Side-chain changes in a minibinder against a cupin type-2 domain-containing protein

The target is a bacterial cupin type-2 domain-containing protein.

Target sequence: MKTRRVITTHDSEGKAVVAIDEISRDVVSFRPGATITNVWSTAGFPVDNAGAATAGVTDGAKDITGTTRDGGTVFRVIEYAPGVAPRNHRTNSIDYAVVLSGEIDMEMDGTVVTLRAGDVLVQRGTIHDWINRSDKPCVIAFVLIDARPVEHGGKVLTARG

Starting minibinder: SAMAEIKAWLKKNQMWLAWLLAEKVEAGDDAAQKELVDQLTDPEAKALAKQVIALLKQLNDSDDPEEQQELIGQIQETSEKLNPPVDKQIRV

In silico complex, binder last:
């Protein structure tokens, strides 16, 4: 799978322009059957788009050092092959996701939700596993936004996986 | 084999980067090993991944059962140190 990314900015006169238009190059795979394309990231809220108006625009994909970015956002597209290796995990984030193609099962503490192309998901720091029981890849776009760890019954539900 | 033993352990404990490295070392695929290391952004994680590769190569070349068990223990320990920074990078 190839992901085109289009990143906009402002020129020296404040006019809207395209800063980057390319097939995304930041593609990693650390788990059999999962391919991650990093698109962009930000740090701080509200986001400061003025930095993009200066020479030497920093590519936000290159600032991604983890699943989330402290006080910020990470935008990535993930391809899950059939039979993707399991990795039950939690992140300290709120995740907005759209299934772009295929289908996949999300397993959460024994509950299974099947997601298909066009479905949208909000993950509020829940532990989960991605299980592709279909015969085709599933592609999901994620925006992960740094969030406080979830506390329940006086205990912190820790990031893990 | 000792390689089969360590691969099964890595898989059971979901240490997928180290598992992938073991597959590529066993296949003799030095380019793929380098590619996996180069995907890491944390310098400490890169150093640990290179240590895992070196230990896996020694294990793959060893015919001594006592040496093999020592190397398996070292790979397990190093992989446990590698997993948190890799996990943080790829947790989705």
């Amino acid at each position: 799978m190839k992901t085109r990314r289009v990143i906009t900015t402002h020129d020296s006169e404040g006019k809207a322009v395209v800063a980057i238009d390319e097939i995304s190059r930041d593609v990693v795979s650390f788990r059999p059957g999962a391919t991650i394309t990093n698109v962009w990231s930000t740090a701080g809220f509200p986001v400061d788009n003025a930095g993009a108006a200066t020479a030497g625009v920093t590519d936000g994909a290159k600032d991604i050092t983890g699943t989330t970015r402290d006080g910020g956002t990470v935008f990535r597209v993930i391809e899950y092959a059939p039979g993707v290796a399991p990795r039950n995990h939690r992140t300290n984030s709120i995740d907005y996701a759209v299934v772009l193609s295929g289908e996949i099962d999300m397993e959460m503490d024994g509950t299974v939700v099947t997601l298909r192309a066009g479905d949208v998901l909000v993950q509020r720091g829940t532990i989960h596993d991605w299980i592709n029981r279909s015969d085709k890849p599933c592609v999901i776009a994620f925006v992960l936004i740094d969030a406080r760890p979830v506390e329940h019954g006086g205990k912190v539900l820790t990031a893990r996986g | 084999s000792a390689m089969a033993e360590i691969k099964a352990w890595l898989k059971k404990n979901q240490m997928w980067l180290a598992w992938l490295l073991a597959e590529k070392v066993e296949a003799g695929d030095d380019a793929a090993q380098k590619e996996l290391v180069d995907q890491l952004t944390d310098p400490e994680a890169k150093a640990l991944a290179k240590q895992v590769i070196a230990l896996l190569k020694q294990l793959n070349d060893s015919d001594d059962p006592e040496e093999q068990q020592e190397l398996i223990g070292q790979i397990q320990e190093t992989s446990e140190k590698l997993n948190p920074p890799v996990d943080k990078q790829i947790r989705v």

All structures and outcomes described here are computed predictions, and none comes from an experiment.

The first candidate makes the changes Q14K and W19K, and predicted binding is much weaker than for the starting design. Binder Q14 originally grazes target P86, R87 and N88, while W19, on the binder's second helix, rests on target P32. The candidate has no reliable bound arrangement. Losing a ring against proline and adding positive charge near an arginine could both contribute.

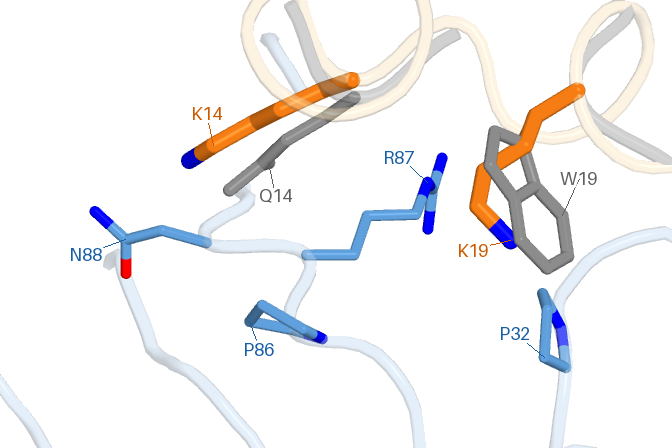
Q14K and W19K are overlaid on the earlier pose near target P32, P86, R87 and N88, with old side chains gray, new ones orange and target residues blue. Dashes in these pictures mark polar contacts in a single prediction; only those that persist from model to model count as bonds in the text.

L40S with T41Y is predicted to be damaging. In the starting design, binder loop residue L40 lies against target F30, and its neighbour T41 brushes target I64 and T65. Serine offers phenylalanine little nonpolar surface and tyrosine may crowd the loop, but the candidate's placement is too uncertain to confirm either explanation.

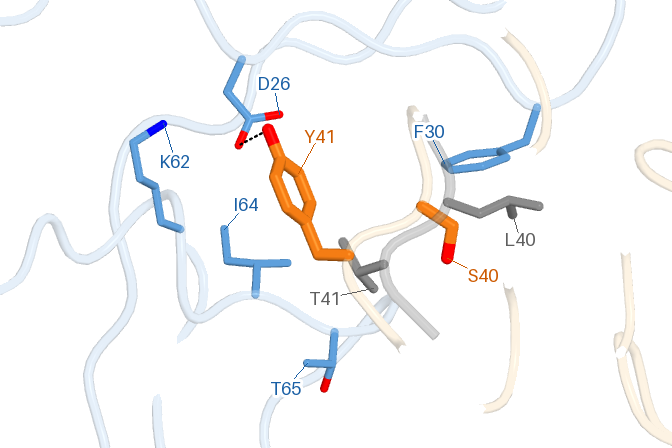
L40S and T41Y are shown with target F30, I64 and T65.

With I90D alone, predicted binding is stronger, and this candidate becomes the best design so far. The isoleucine, in the binder's C-terminal tail, contacts target F30, I36 and R87. The aspartate instead forms a salt bridge with target R160, and the pose shifts. Binder Q14 and T41 gain hydrogen bonds to the target backbone at N88 and I64, respectively, while binder D87 loses its hold on target R87 and G161. An acid plausibly suits this arginine-rich surface, though the rearrangement may share the credit.

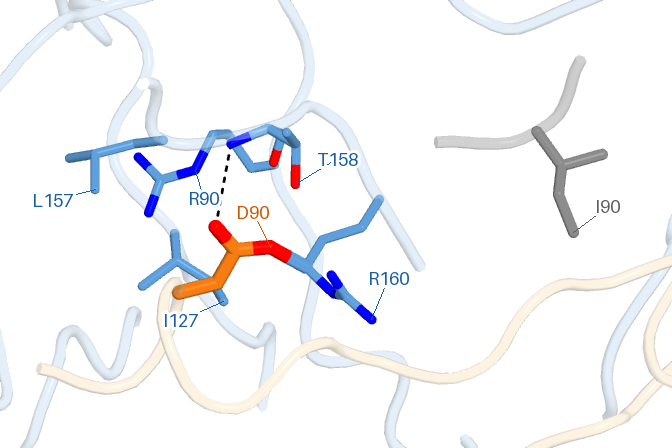
I90D is shown near target R90, T158 and R160, with the old binder laid onto the new pose.

Adding L17D and V86A to that design makes predicted binding much weaker. Binder L17, on the second helix, touches target F30, and binder V86, on the fifth, touches target R160. No dependable pose remains. A carboxylate is a poor partner for an aromatic face and alanine has less reach than valine, so either change could be responsible.

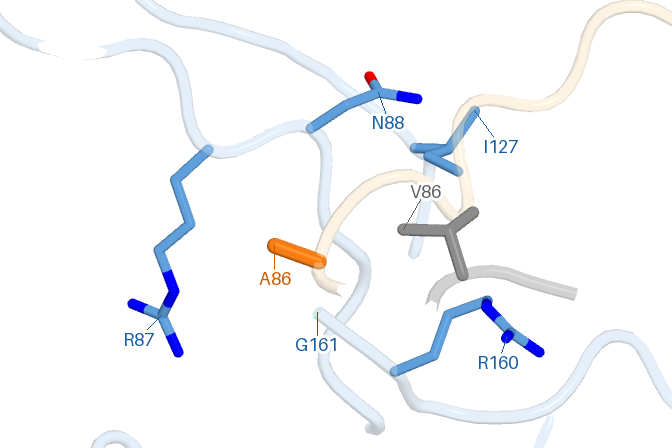
V86A is overlaid on the earlier pose beside target R87, R160 and G161.

The pair Q14R and D90F is predicted to be highly damaging. It replaces the glutamine that bonds to the backbone of target N88 and the acid that pairs with target R160, leaving the complex poorly defined. Both changes make the binder more positive, which may be unfavorable among the target's arginines.

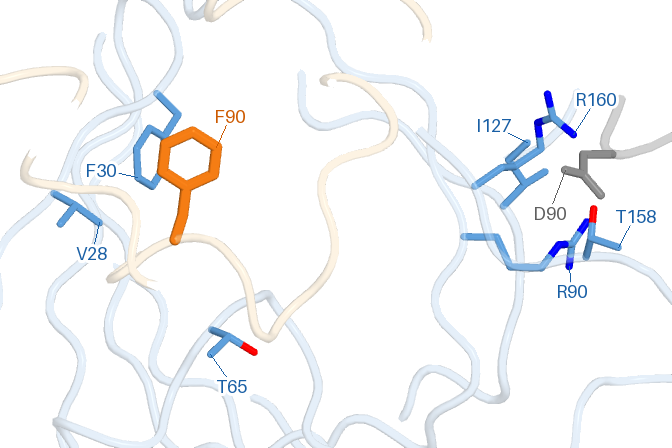
D90F is placed on the earlier pose with target F30, R90 and R160.

Predicted binding is also much weaker with Q14V and Q39T. Binder Q39, on the third helix, lies across target V28 and F30 and hydrogen-bonds to the backbone of target S29. The candidate cannot be placed reliably. Threonine may be too short to do the same job, and valine cannot reproduce the side-chain bond from binder Q14 to target N88.

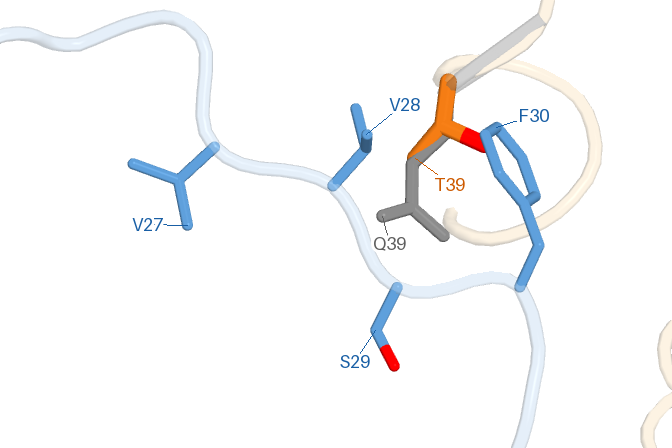
Q39T is overlaid on the earlier pose next to target V27, V28, S29 and F30.

Together, W16I and L17V are predicted to be severely damaging. Binder W16 spreads over target R31, P32, A85 and P86 and donates a hydrogen bond to the P86 backbone, while binder L17 meets target F30. The smaller replacements yield no convincing complex. They probably cover less of this surface, and isoleucine has no side-chain donor.

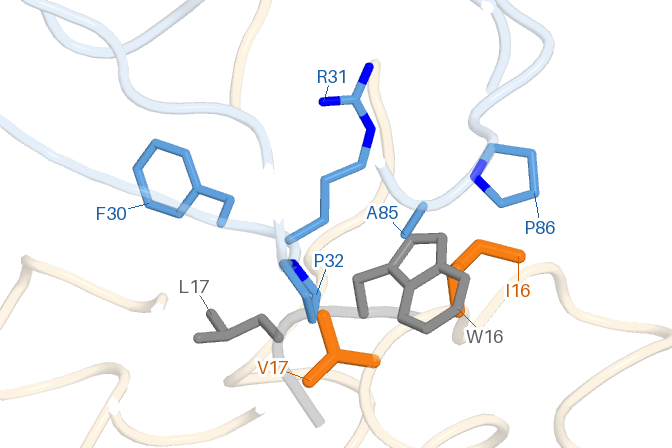
W16I and L17V are shown with target F30, R31, P32, A85 and P86.

Combining W16M with D90W gives far weaker predicted binding. Methionine lacks the ring NH that bonds to target P86, and tryptophan in the tail cannot form the salt bridge to target R160. With no trustworthy pose and both changes made at once, their effects cannot be separated.

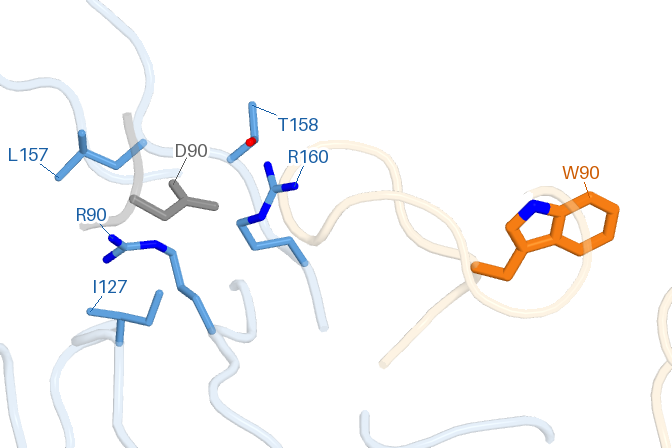
D90W is laid onto the earlier pose near target R90, I127 and R160.

W19N on its own is predicted to be highly damaging. The tryptophan leans on target P32, and with asparagine the binder has no well-defined position. This single change shows that the site matters, probably because a broad aromatic face fits against proline in a way that a small amide cannot.

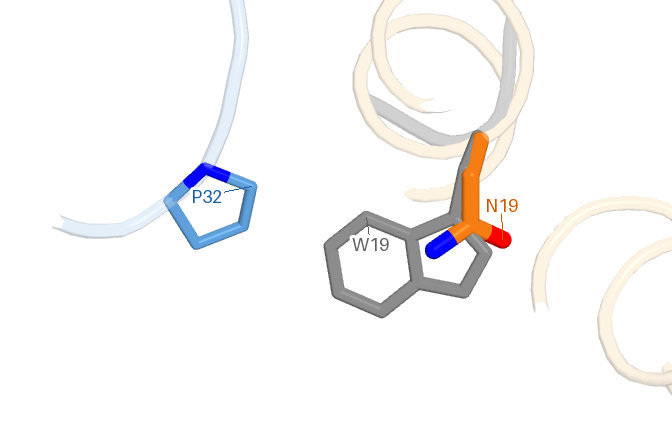
W19N is overlaid on the earlier pose beside target P32.

For L20F with L40R, predicted binding is much weaker. Binder L20 fits against target F30, R31 and P32, and binder L40 also meets target F30. The new contacts are uncertain, but phenylalanine may be too bulky for its site, and arginine brings charge into a nonpolar cluster.

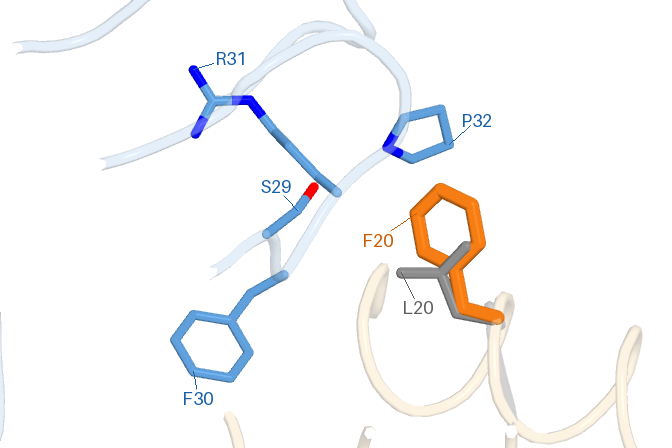
L20F is placed on the earlier pose with target S29, F30, R31 and P32.

The candidate carrying D87K and D90Y likewise has far weaker predicted binding. In the best design so far, binder D87 only skims target T158 and R160, whereas binder D90 pairs with that arginine. No credible pose emerges. Removing both acids and adding a lysine may spoil the charge match with this basic region.

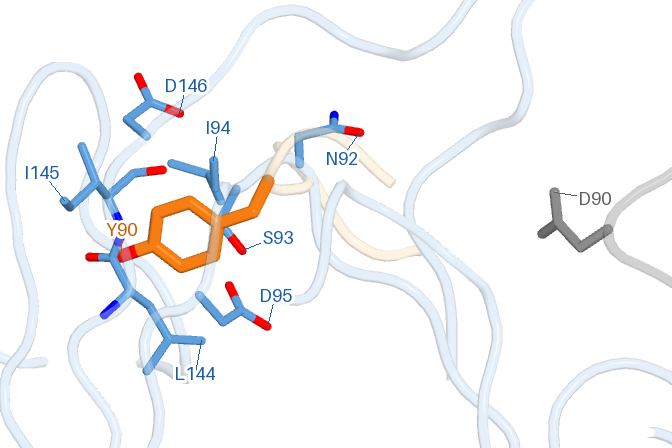
D90Y is overlaid on the earlier pose, with target N92, I94, L144 and D146 among the residues drawn.

Q14I and W16Y are predicted to be very damaging as a pair. The original side chains hydrogen-bond to the target backbone at N88 and P86, respectively, and the altered binder finds no reliable placement. Tyrosine keeps a ring but puts its donor elsewhere. That may matter, although the isoleucine could also explain the loss.

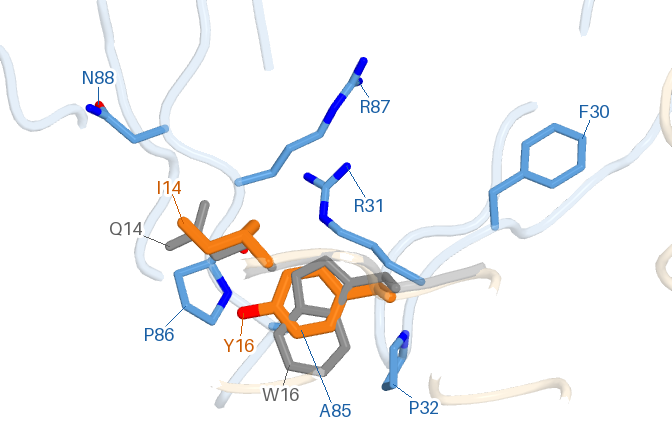
Q14I and W16Y are laid onto the earlier pose near target R31, P32, P86 and N88.

With Q14R and L17F, predicted binding is much weaker. The changes affect the binder's hydrogen bond to target N88 and its nonpolar contact with target F30, and the resulting geometry is unresolved. Repulsion between the new arginine and target R87 is one possible cause.

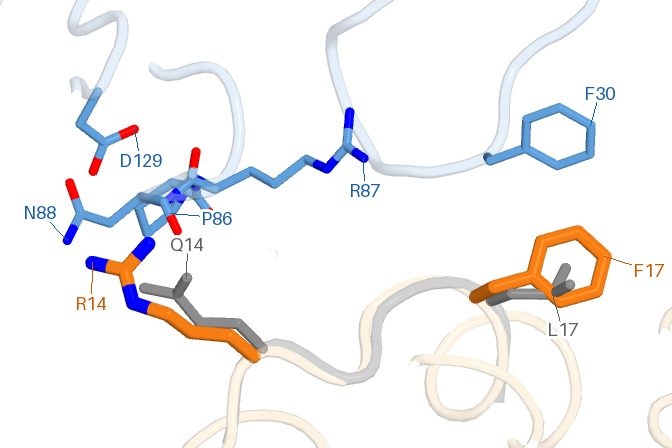
Q14R and L17F are overlaid on the earlier pose with target F30, R87 and N88.

Pairing L17F with V86L is predicted to be advantageous, and both changes join D90 in the best design so far. The pose shifts. Binder F17 keeps the contact with target F30 and adds a hydrogen bond between their backbones, while binder residue 86 moves from target R160 to A159. The aromatic pairing may seat the helix better, but neither change is isolated. Since F17 is accommodated here, Q14R becomes the likelier cause of the preceding loss.

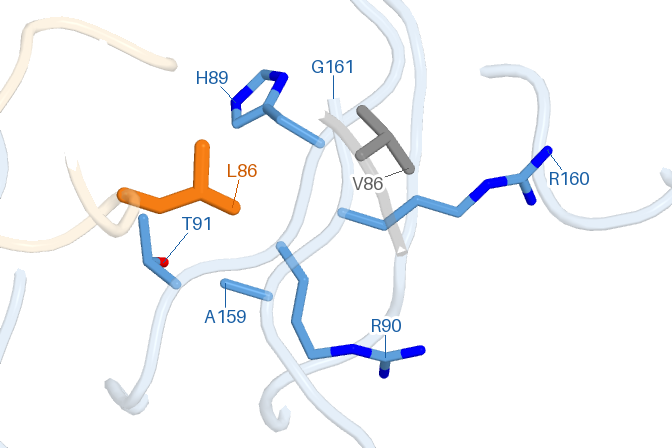
V86L is shown near target A159, R160 and G161, with the old binder laid onto the new pose.

L86V and V92T make predicted binding stronger, and both are carried forward. The restored valine at binder position 86 contacts target F30, where leucine touched A159. Before the change, binder V92 rests on target I78 and makes a backbone hydrogen bond to target R31. T92 nestles among target strand residues R76, I78, F142 and L144, hydrogen-bonds to R76, and bonds through its backbone to target H89, H128 and W130. Binder Q89, D90 and R91 also gain backbone hydrogen bonds to target R76, T67 and T91, respectively. Threonine resembles valine in shape but adds a hydroxyl, which may suit this partly polar pocket, although the reversion could contribute too.

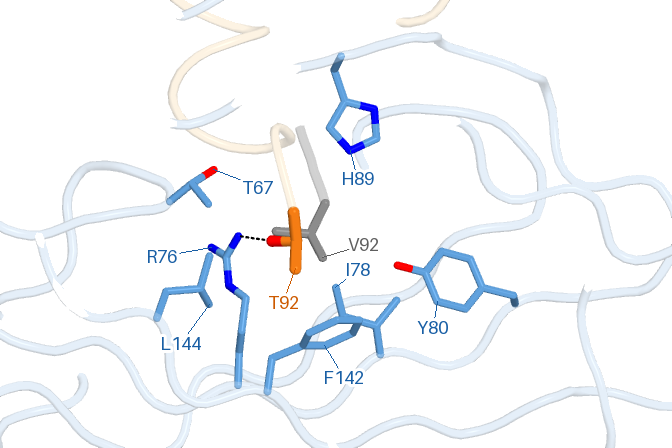
V92T is shown among target R76, I78, H89, F142 and L144.

A2K is predicted to be tolerated, with essentially no difference from the best design so far, and is not kept. Neither alanine nor lysine at this site on the binder's first helix makes a lasting contact with the target.

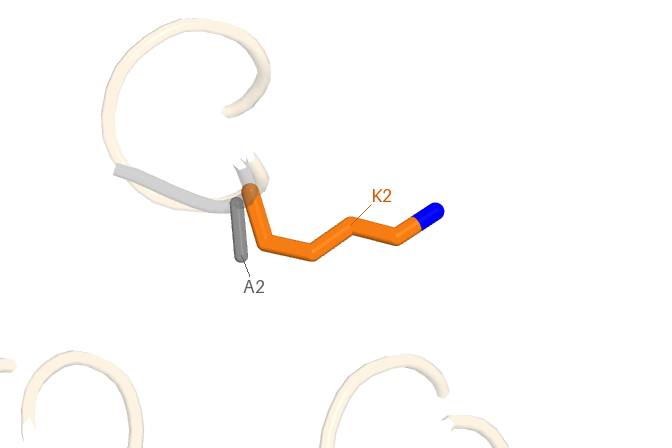
A2K is shown with no target residue close enough to draw.

E26A leaves predicted binding about the same and is not adopted. This site shares a helix with binder W16 and W19, but neither side chain engages the target steadily, which probably explains the indifference.

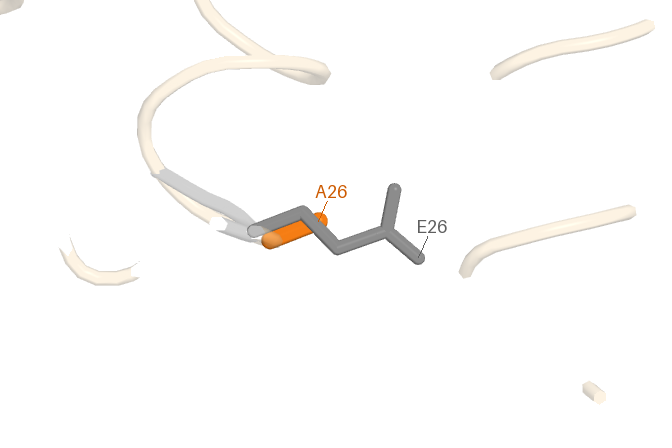
E26A is shown without target residues, as none lies nearby.

L20H combined with R91K is predicted to be severely damaging. Binder R91 runs along target T67, H89, R90, T91, A159 and R160 and hydrogen-bonds to the R160 backbone, while binder L20 covers target F30, R31 and P32. The candidate has no dependable pose. Lysine retains the charge but lacks arginine's flat guanidinium group, and histidine is more polar than leucine, so either could disturb the fit.

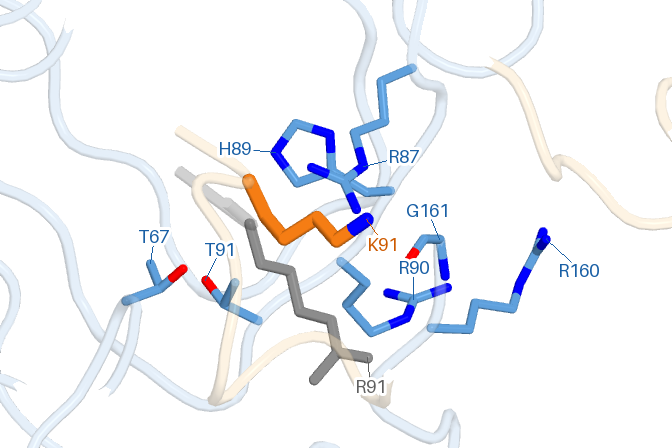
R91K is shown with target T67, H89, R90, T91 and R160.

The best design overall carries L17F, I90D and V92T, with position 86 back at valine. Its predicted binding is much stronger than that of the starting design, and its interface is modelled with confidence.

Final minibinder: SAMAEIKAWLKKNQMWFAWLLAEKVEAGDDAAQKELVDQLTDPEAKALAKQVIALLKQLNDSDDPEEQQELIGQIQETSEKLNPPVDKQDRT

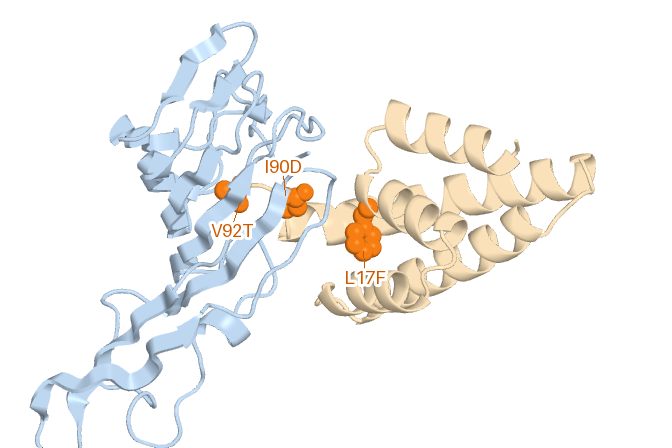
The final complex has the target in pale blue and the binder in pale orange, with the L17F, I90D and V92T side chains as orange spheres.

The predictions favor a binder that surrounds target F30, R31 and P32 with aromatic and nonpolar side chains: W16, F17, W19, L20, L40 and V86. The evidence is most direct for W19, the only one changed alone. Binder W16 and Q39 add hydrogen bonds to the target backbone at P86 and S29. Binder Q14 also seems worth keeping, though it is only ever replaced alongside another change.

In the binder's tail, the predictions favor an acid at position 90, arginine at 91 and a small branched residue with a hydroxyl at 92, facing target R76, I78, F142 and L144. In the final design, binder D90 forms salt bridges with target R31 and R87 instead of R160, and binder D87 again pairs with target R87, suggesting that negative charge matters more than any particular partner. The predictions disfavor combinations that strip these acids, add positive charge near the target's arginines, or put small or polar residues in the nonpolar cluster. The changes tried away from the interface, at binder positions 2 and 26, bring no predicted benefit.